# Exploring a minibinder's interface with a putative pterin-4-alpha-carbinolamine dehydratase

The target is a putative pterin-4-alpha-carbinolamine dehydratase from Planctomycetota.

Target sequence: MTTTAEQLTKKKCAPCEGGVPPLSSKEAQELASNVEGWAISADGKVIRREWTAKNFVAAMAFLNNVAELAEEEGHHPDLHLVGYRNLAIELTTHAIGGLSENDFILAAKINRVPVATKG

Starting binder sequence: QELVFPFSSAAEFMAAQRAGEVLSLASARRRARELRENDDEDPDEVIGKSTVEIYFSSDGGGVRFIVRRRSQ

The predicted pose of the binder on its target:
Amino acid sequence: MTTTAEQLTKKKCAPCEGGVPPLSSKEAQELASNVEGWAISADGKVIRREWTAKNFVAAMAFLNNVAELAEEEGHHPDLHLVGYRNLAIELTTHAIGGLSENDFILAAKINRVPVATKG
Amino acid sequence: QELVFPFSSAAEFMAAQRAGEVLSLASARRRARELRENDDEDPDEVIGKSTVEIYFSSDGGGVRFIVRRRSQ
Repeated sequence: MTTTAEQLTKKKCAPCEGGVPPLSSKEAQELASNVEGWAISADGKVIRREWTAKNFVAAMAFLNNVAELAEEEGHHPDLHLVGYRNLAIELTTHAIGGLSENDFILAAKINRVPVATKG
Repeated sequence: QELVFPFSSAAEFMAAQRAGEVLSLASARRRARELRENDDEDPDEVIGKSTVEIYFSSDGGGVRFIVRRRSQ
């Protein structure tokens, strides 16, 4: 079943119980193919997207908005800001040691957060 | 050269963030003044040489907020 980015943004992250297996490589790749800009790590456990913001203020505004979204969803990414405007966000589900649907739900929602990028 | 700011929970981190203590221009300049090599260095240039990383613990415990100055 192919789940689109639009369908993902309509979902709410749910608590993920330990002991449940992570998404298979095939499941994760199918979801990633529908969520623009996010790449699966070599070990299959993390998804990551990078942005180059217009400037520091734009980068911080983006990160603040992402932090609020993560708190609303109860699922928190790792956030990186390098060289004042180079952003990276990484998502994983620590409770299961790999990727869950929550990671892709949040990734799809993050893609809708406005960011002023270098043009 | 780095500054590490531990928080005991995500809730504590978000409260600090909403109070302007983490992701604001004022807080970034304050941290840059701590990281600068001398009093003549412009804090905004230090910001440009720095990385900010935010790591959330898997067990819902702490958050590590790390600001690191890159050396040449």

Nothing here rests on binding measurements: every structure and every outcome is a prediction.

## Round 1: Met14Arg

Problem: What happens when Met14, in the binder's first helix, becomes arginine?

Solution: The modelled interaction gets weaker. Met14 lies against Ala67, Glu68 and Glu71 on a target helix, whereas the arginine variant cannot be placed reliably. Two glutamates might seem to invite a positive charge, but the site probably favors a nonpolar chain resting on the alanine and the glutamates' carbon stems. The starting design remains the parent, the design on which the next substitution is made.

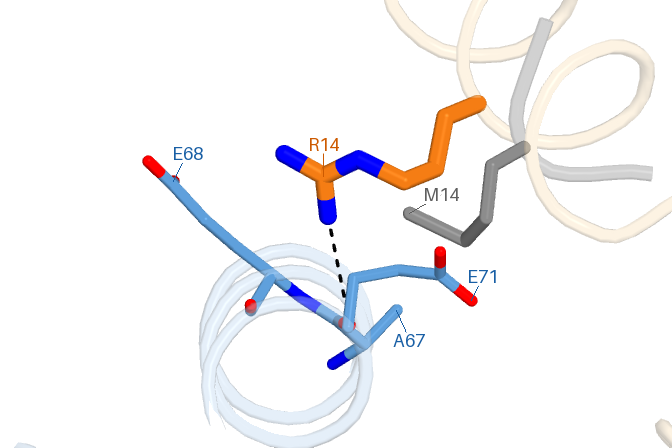
Met14Arg, with the old side chain in gray, the new one in orange, and target residues Ala67, Glu68 and Glu71 in blue. Only one of the repeated predictions is pictured each time, with dashes for its possible hydrogen bonds; only those that persist from model to model count as bonds in the text.

## Round 2: Val52Ile

Problem: How does Val52Ile, in the binder's second strand, affect the complex?

Solution: It is predicted to stabilize the complex. Valine already forms a backbone-to-backbone hydrogen bond with target Leu81. Isoleucine keeps that bond and also packs against the leucine, so its extra carbon plausibly fills a little hydrophobic space while preserving the branched shape that suits a strand. This variant becomes the parent.

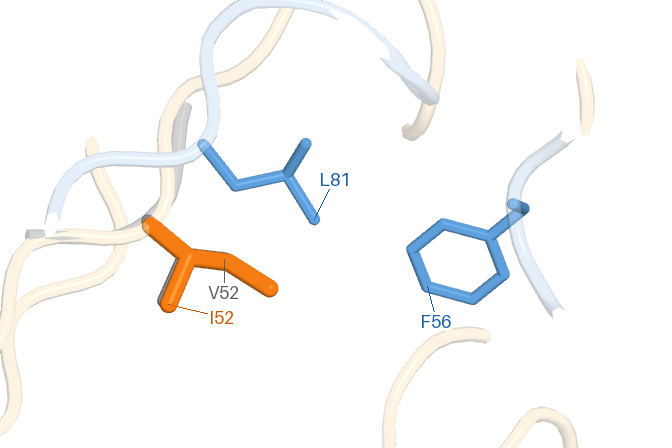
Val52Ile beside target Phe56 and Leu81.

## Round 3: Thr51Phe

Problem: What does Thr51Phe do, one position back along the same strand?

Solution: Predicted affinity is much lower. Thr51 rests on target Val82, and with phenylalanine no dependable binding arrangement emerges. The ring may be too bulky for a spot where the two proteins' strands run close together. Threonine stays.

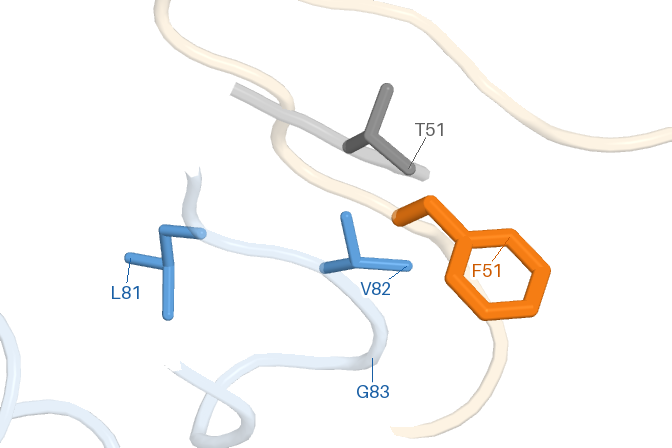
Thr51Phe with target Leu81, Val82 and Gly83.

## Round 4: Gly48Arg

Problem: How does the design fare with Gly48Arg in its third helix?

Solution: It ranks higher. Glycine only grazes Gly83 and Tyr84 in a target loop, while arginine lies against Tyr84. That contact could help, but so could simply replacing glycine, whose flexibility tends to weaken helices. Arg48 is carried forward.

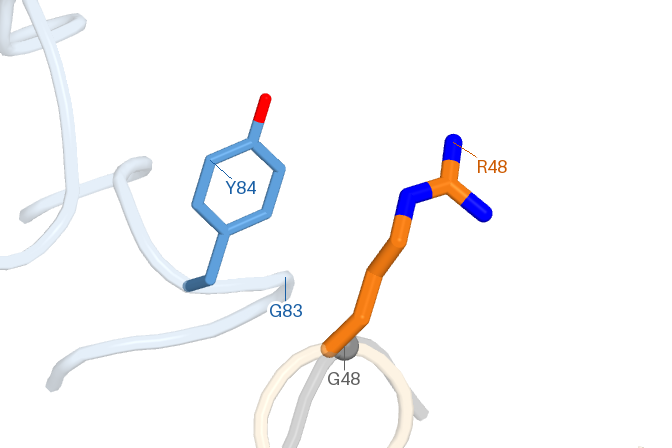
Gly48Arg near target Gly83 and Tyr84.

## Round 5: Arg18Tyr

Problem: What follows from Arg18Tyr in the binder's first helix?

Solution: The substitution is predicted to destabilize the complex. Arg18 forms a salt bridge with target Glu68, a residue that tyrosine hardly reaches. Losing the charge pair with little packing in return is the likely cost, and the parent keeps arginine.

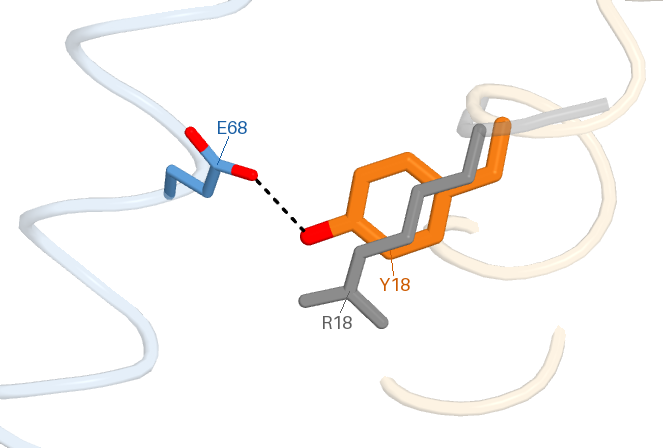
Arg18Tyr and target Glu68.

## Round 6: Ile54Phe

Problem: Ile54Phe trades one hydrophobic side chain for another in the binder's second strand. What is the effect?

Solution: The modelled interaction gets much weaker. Ile54 both pairs its backbone with target Leu79 and packs against it. The phenylalanine variant has no convincing docked position, which suggests that shape matters here as well as hydrophobicity. Isoleucine is retained.

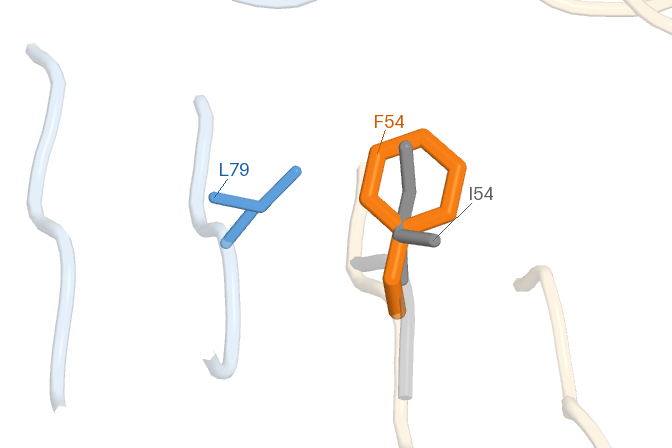
Ile54Phe next to target Leu79.

## Round 7: Leu23His

Problem: How does Leu23His, in the loop after the binder's first helix, compare with the parent?

Solution: It ranks far lower and is dropped. Leu23 nestles against target Leu63 and Asn64, and its backbone hydrogen-bonds to that asparagine. With histidine, the binder's placement becomes uncertain. A polar ring seems a poor substitute for leucine on this partly greasy helix face.

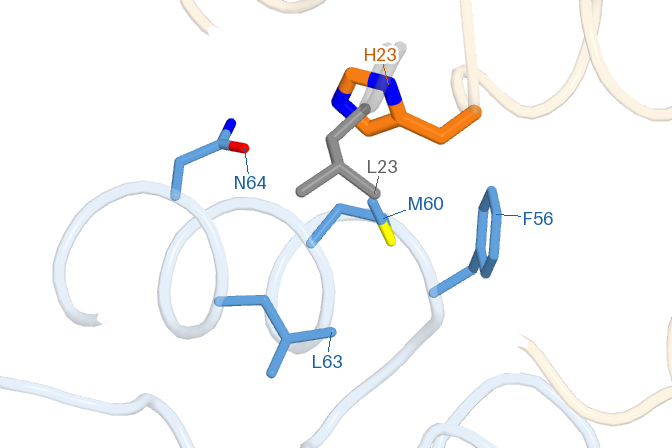
Leu23His among target Phe56, Met60, Leu63 and Asn64.

## Round 8: Ser58Tyr

Problem: What comes of Ser58Tyr, in the loop beyond the binder's second strand?

Solution: Predicted affinity is far lower, so serine stays. Both side chains pack against target His94, and the contacts do not explain the difference.

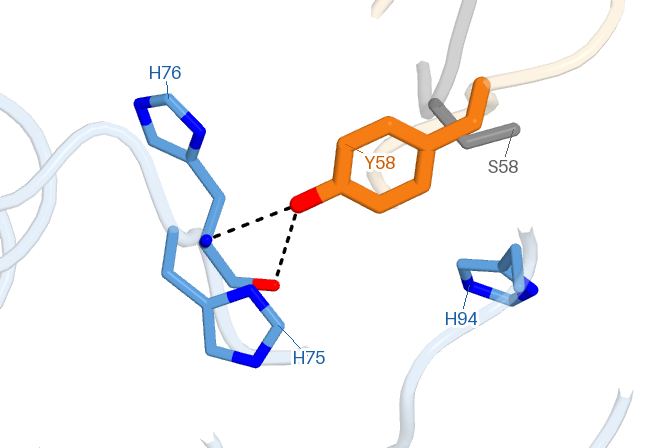
Ser58Tyr with target His75, His76 and His94.

## Round 9: Ile47Pro

Problem: What if Ile47, in the binder's third helix, becomes proline?

Solution: This is predicted to destabilize the complex severely. Ile47 leans on target Phe56, while the proline variant yields no trustworthy complex. Proline lacks the backbone hydrogen that a helix uses for bonding, so it may distort the helix as well as removing hydrophobic packing. The parent is unchanged.

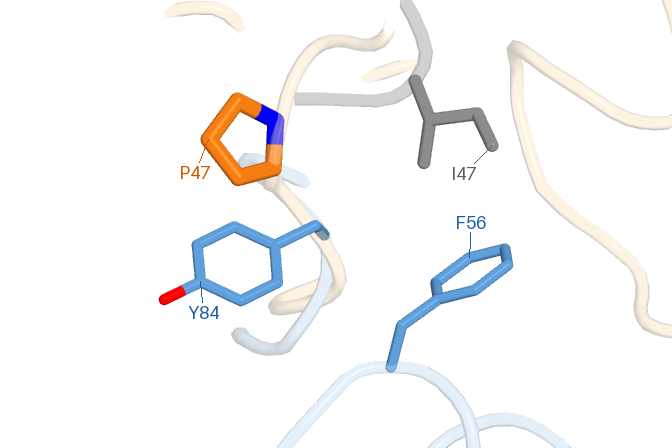
Ile47Pro, with the variant overlaid on the parent's pose, near target Phe56 and Tyr84.

## Round 10: Ala10Ser and Ser50Leu

Problem: What do Ala10Ser, in the binder's first helix, and Ser50Leu, in the loop before its second strand, do together?

Solution: The modelled interaction gets much stronger. Ala10 only brushes target Glu71 and His76, whereas serine hydrogen-bonds to the glutamate and packs against the histidine. In the parent, Ser50 merely skims target Leu81, Val82 and Gly83; Leu50 makes a backbone-to-backbone hydrogen bond with Gly83, as serine does in the starting design. Elsewhere, binder Glu53 gains a hydrogen bond and packing with target His80.

Because the substitutions arrive together, neither can claim the gain alone. Both enter the parent.

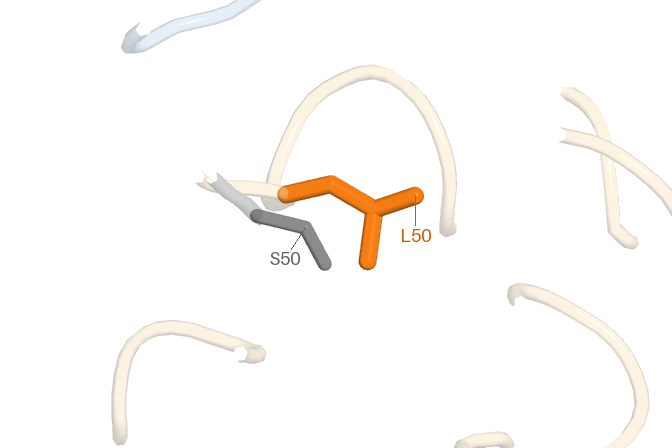
Ser50Leu, with no target residue near enough to be drawn.

## Round 11: Arg48Ala

Problem: What is the effect of shortening a third-helix side chain with Arg48Ala?

Solution: Predicted affinity is about the same. Arginine's packing on target Tyr84 gives way to glancing contact with Gly83 and Tyr84, and binder Gln17 loses a hydrogen bond to the backbone of target Asn64. Neither interaction appears essential. Since alanine and arginine both favor helices, the gain in round 4 may owe more to replacing glycine than to reaching the tyrosine. The parent keeps Arg48.

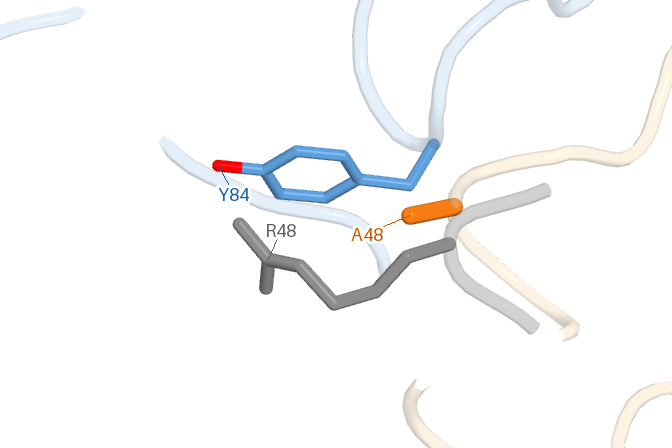
Arg48Ala beside target Tyr84.

## Round 12: Ser10Gln

Problem: How does Ser10Gln, a longer polar side chain in the binder's first helix, perform?

Solution: The variant ranks much lower. Glutamine still packs on target His76 and adds a hydrogen bond to it, but serine's bond to target Glu71 disappears. Binder Gln17 also loses its bond to the target's Asn64 backbone, though that loss is tolerated in round 11. The likelier explanation is that position 10 suits a small residue able to bond with the glutamate. Ser10 stays.

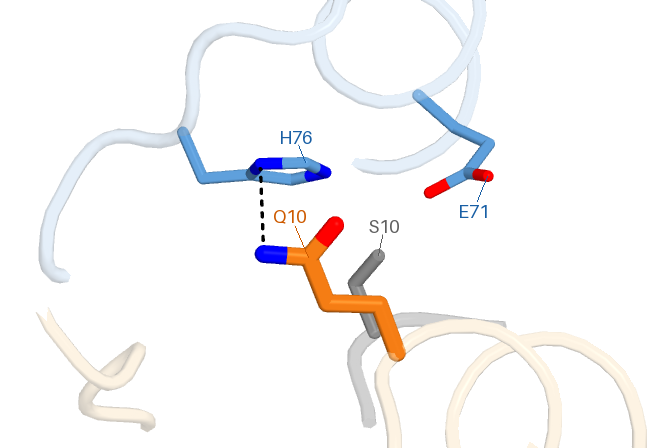
Ser10Gln with target Glu71 and His76.

## Round 13: Ile52His

Problem: What does Ile52His do in the binder's second strand?

Solution: It is predicted to destabilize the complex greatly. In this parent, Ile52 touches target Phe56 and pairs its backbone with target Leu81; the histidine variant cannot be docked with any certainty. Together with the valine result, this points to a preference for a branched, nonpolar side chain. Isoleucine remains.

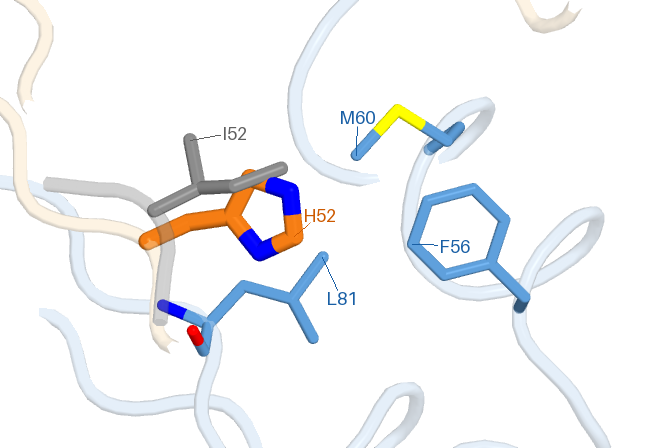
Ile52His, with the variant superimposed on the parent's pose, near target Phe56, Met60 and Leu81.

## Round 14: Leu50Met

Problem: Where does the loop substitution Leu50Met leave the design?

Solution: It ranks about level with the parent, which keeps leucine. Both residues make the same backbone hydrogen bond with target Gly83. A contact made through the main chain may well be indifferent to a swap between such similar side chains.

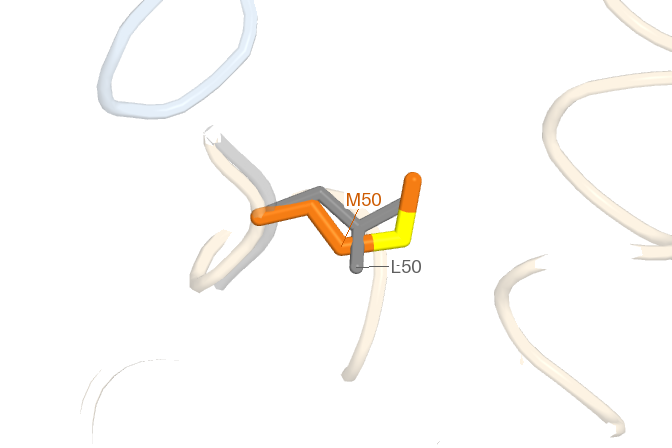
Leu50Met, with no target residue within drawing range.

## Round 15: Arg48Lys

Problem: What happens when Arg48Lys exchanges one positive residue for another in the third helix?

Solution: The modelled interaction is essentially unchanged. Lysine lies against target Tyr84 as arginine does. It is also comfortable in a helix, consistent with the idea that several helix-friendly residues can serve here. Arg48 stays in the parent.

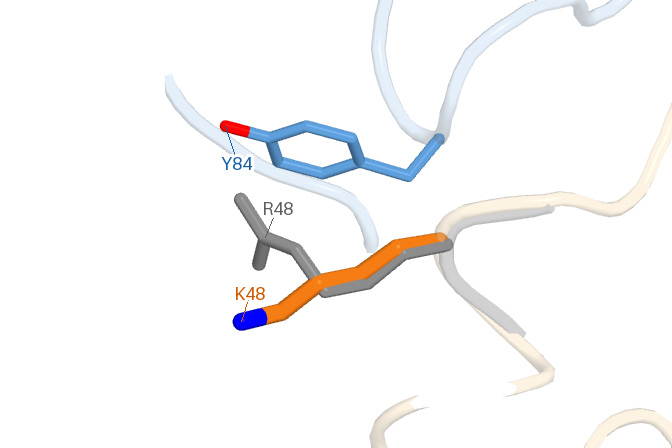
Arg48Lys next to target Tyr84.

## Round 16: Ala28Met

Problem: How does the complex respond to Ala28Met in the binder's second helix?

Solution: Predicted affinity is higher. Both residues contact target Phe56, but methionine's long, flexible chain probably covers the aromatic ring more fully. The gain comes even though binder Gln17 loses its hydrogen bond to the backbone of target Asn64. Met28 joins the parent.

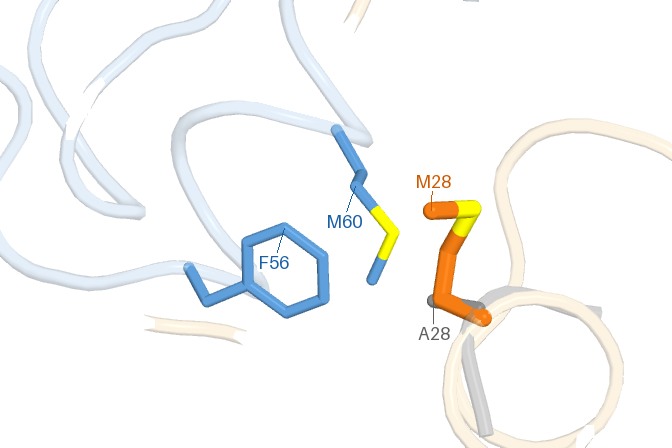
Ala28Met with target Phe56 and Met60.

## Round 17: Leu23Lys

Problem: What results from Leu23Lys, in the loop between the binder's first two helices?

Solution: The modelled interaction gets far weaker. Leu23 now packs against target Met60 and Leu63 and bonds through its backbone to Asn64, whereas lysine holds no lasting contact with the target. Binder Gln17 also loses its packing on target Asn64, and binder Glu53 lets go of target His80, although binder Arg70 picks up contact with target Val82. As with histidine, putting a polar group on this hydrophobic patch appears to unsettle the wider interface. Leucine is kept.

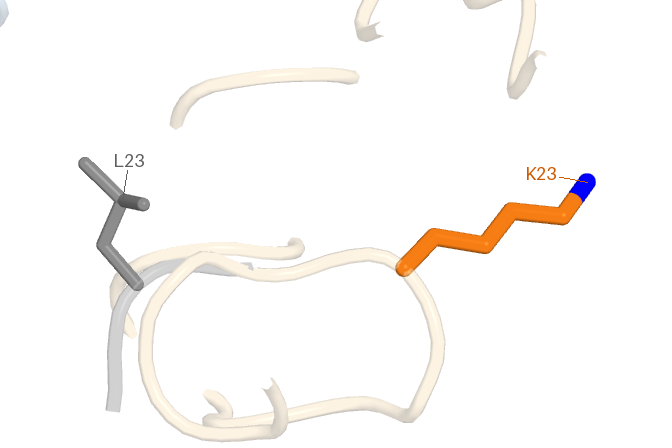
Leu23Lys, with the parent binder overlaid on the new pose and no target residue close enough to show.

## Round 18: Gln17His

Problem: How does Gln17His, in the binder's first helix, compare with the parent?

Solution: It ranks far lower. Gln17 packs against target Asn64; histidine keeps that contact and adds hydrogen bonds to target Asn64 and Glu68. Farther away, however, binder Leu50 loses its backbone bond with target Gly83, and binder Glu53 loses both its bond and its packing with target His80. The local gains may come at the price of shifting the binder away from the target's strand. Glutamine stays.

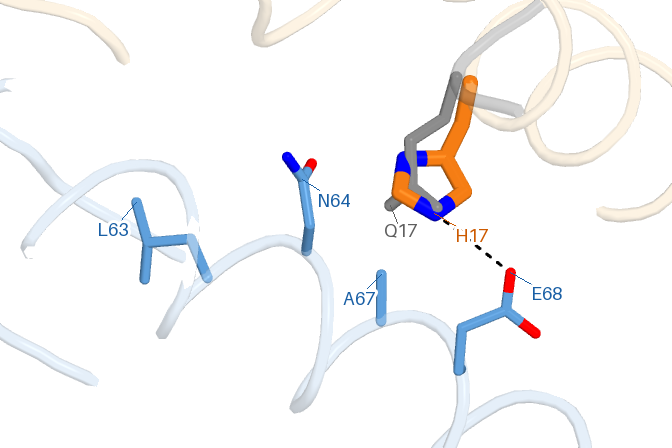
Gln17His among target Leu63, Asn64, Ala67 and Glu68.

## The resulting design

The best design overall is the parent from round 16, carrying Ala10Ser, Ala28Met, Gly48Arg, Ser50Leu and Val52Ile. It ranks far higher than the starting design, and its interface is predicted with confidence.

Final binder sequence: QELVFPFSSSAEFMAAQRAGEVLSLASMRRRARELRENDDEDPDEVIRKLTIEIYFSSDGGGVRFIVRRRSQ

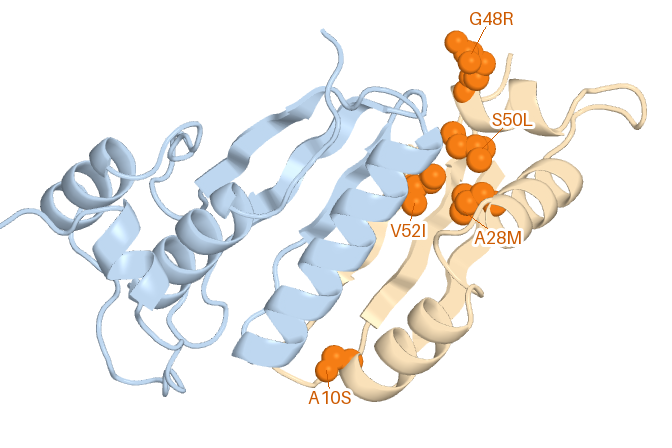
The whole final complex, with the target in pale blue, the binder in pale orange, and side chains that differ from the start as orange spheres.

## What this target wants from a binder

The predictions favor a binder that pairs a strand with the target's own. Binder Leu50, Ile52 and Ile54 form backbone hydrogen bonds with target Gly83, Leu81 and Leu79, respectively, while binder Glu53 and Tyr55 engage target His80. Branched side chains suit this strand, with threonine at 51 and isoleucine at 52 and 54. Position 50 accepts leucine or methionine.

They also favor nonpolar cover for the target's helical patch. Binder Leu25, Met28, Ile47 and Ile52 gather around target Phe56, binder Leu23 covers target Met60 and Leu63, and binder Met14 rests by target Ala67. Along the same target helix, the preferred polar partners are binder Gln17 for Asn64, binder Arg18 for Glu68 and binder Ser10 for Glu71. Binder position 48 is permissive, with arginine, lysine and alanine ranking alike.

On the binder, the predictions argue against phenylalanine at 51 or 54, tyrosine at 18 or 58, histidine at 17, 23 or 52, arginine at 14, lysine at 23, glutamine at 10, proline at 47 and glycine at 48. They also favor keeping the strand pairing intact over collecting extra hydrogen bonds at a single position.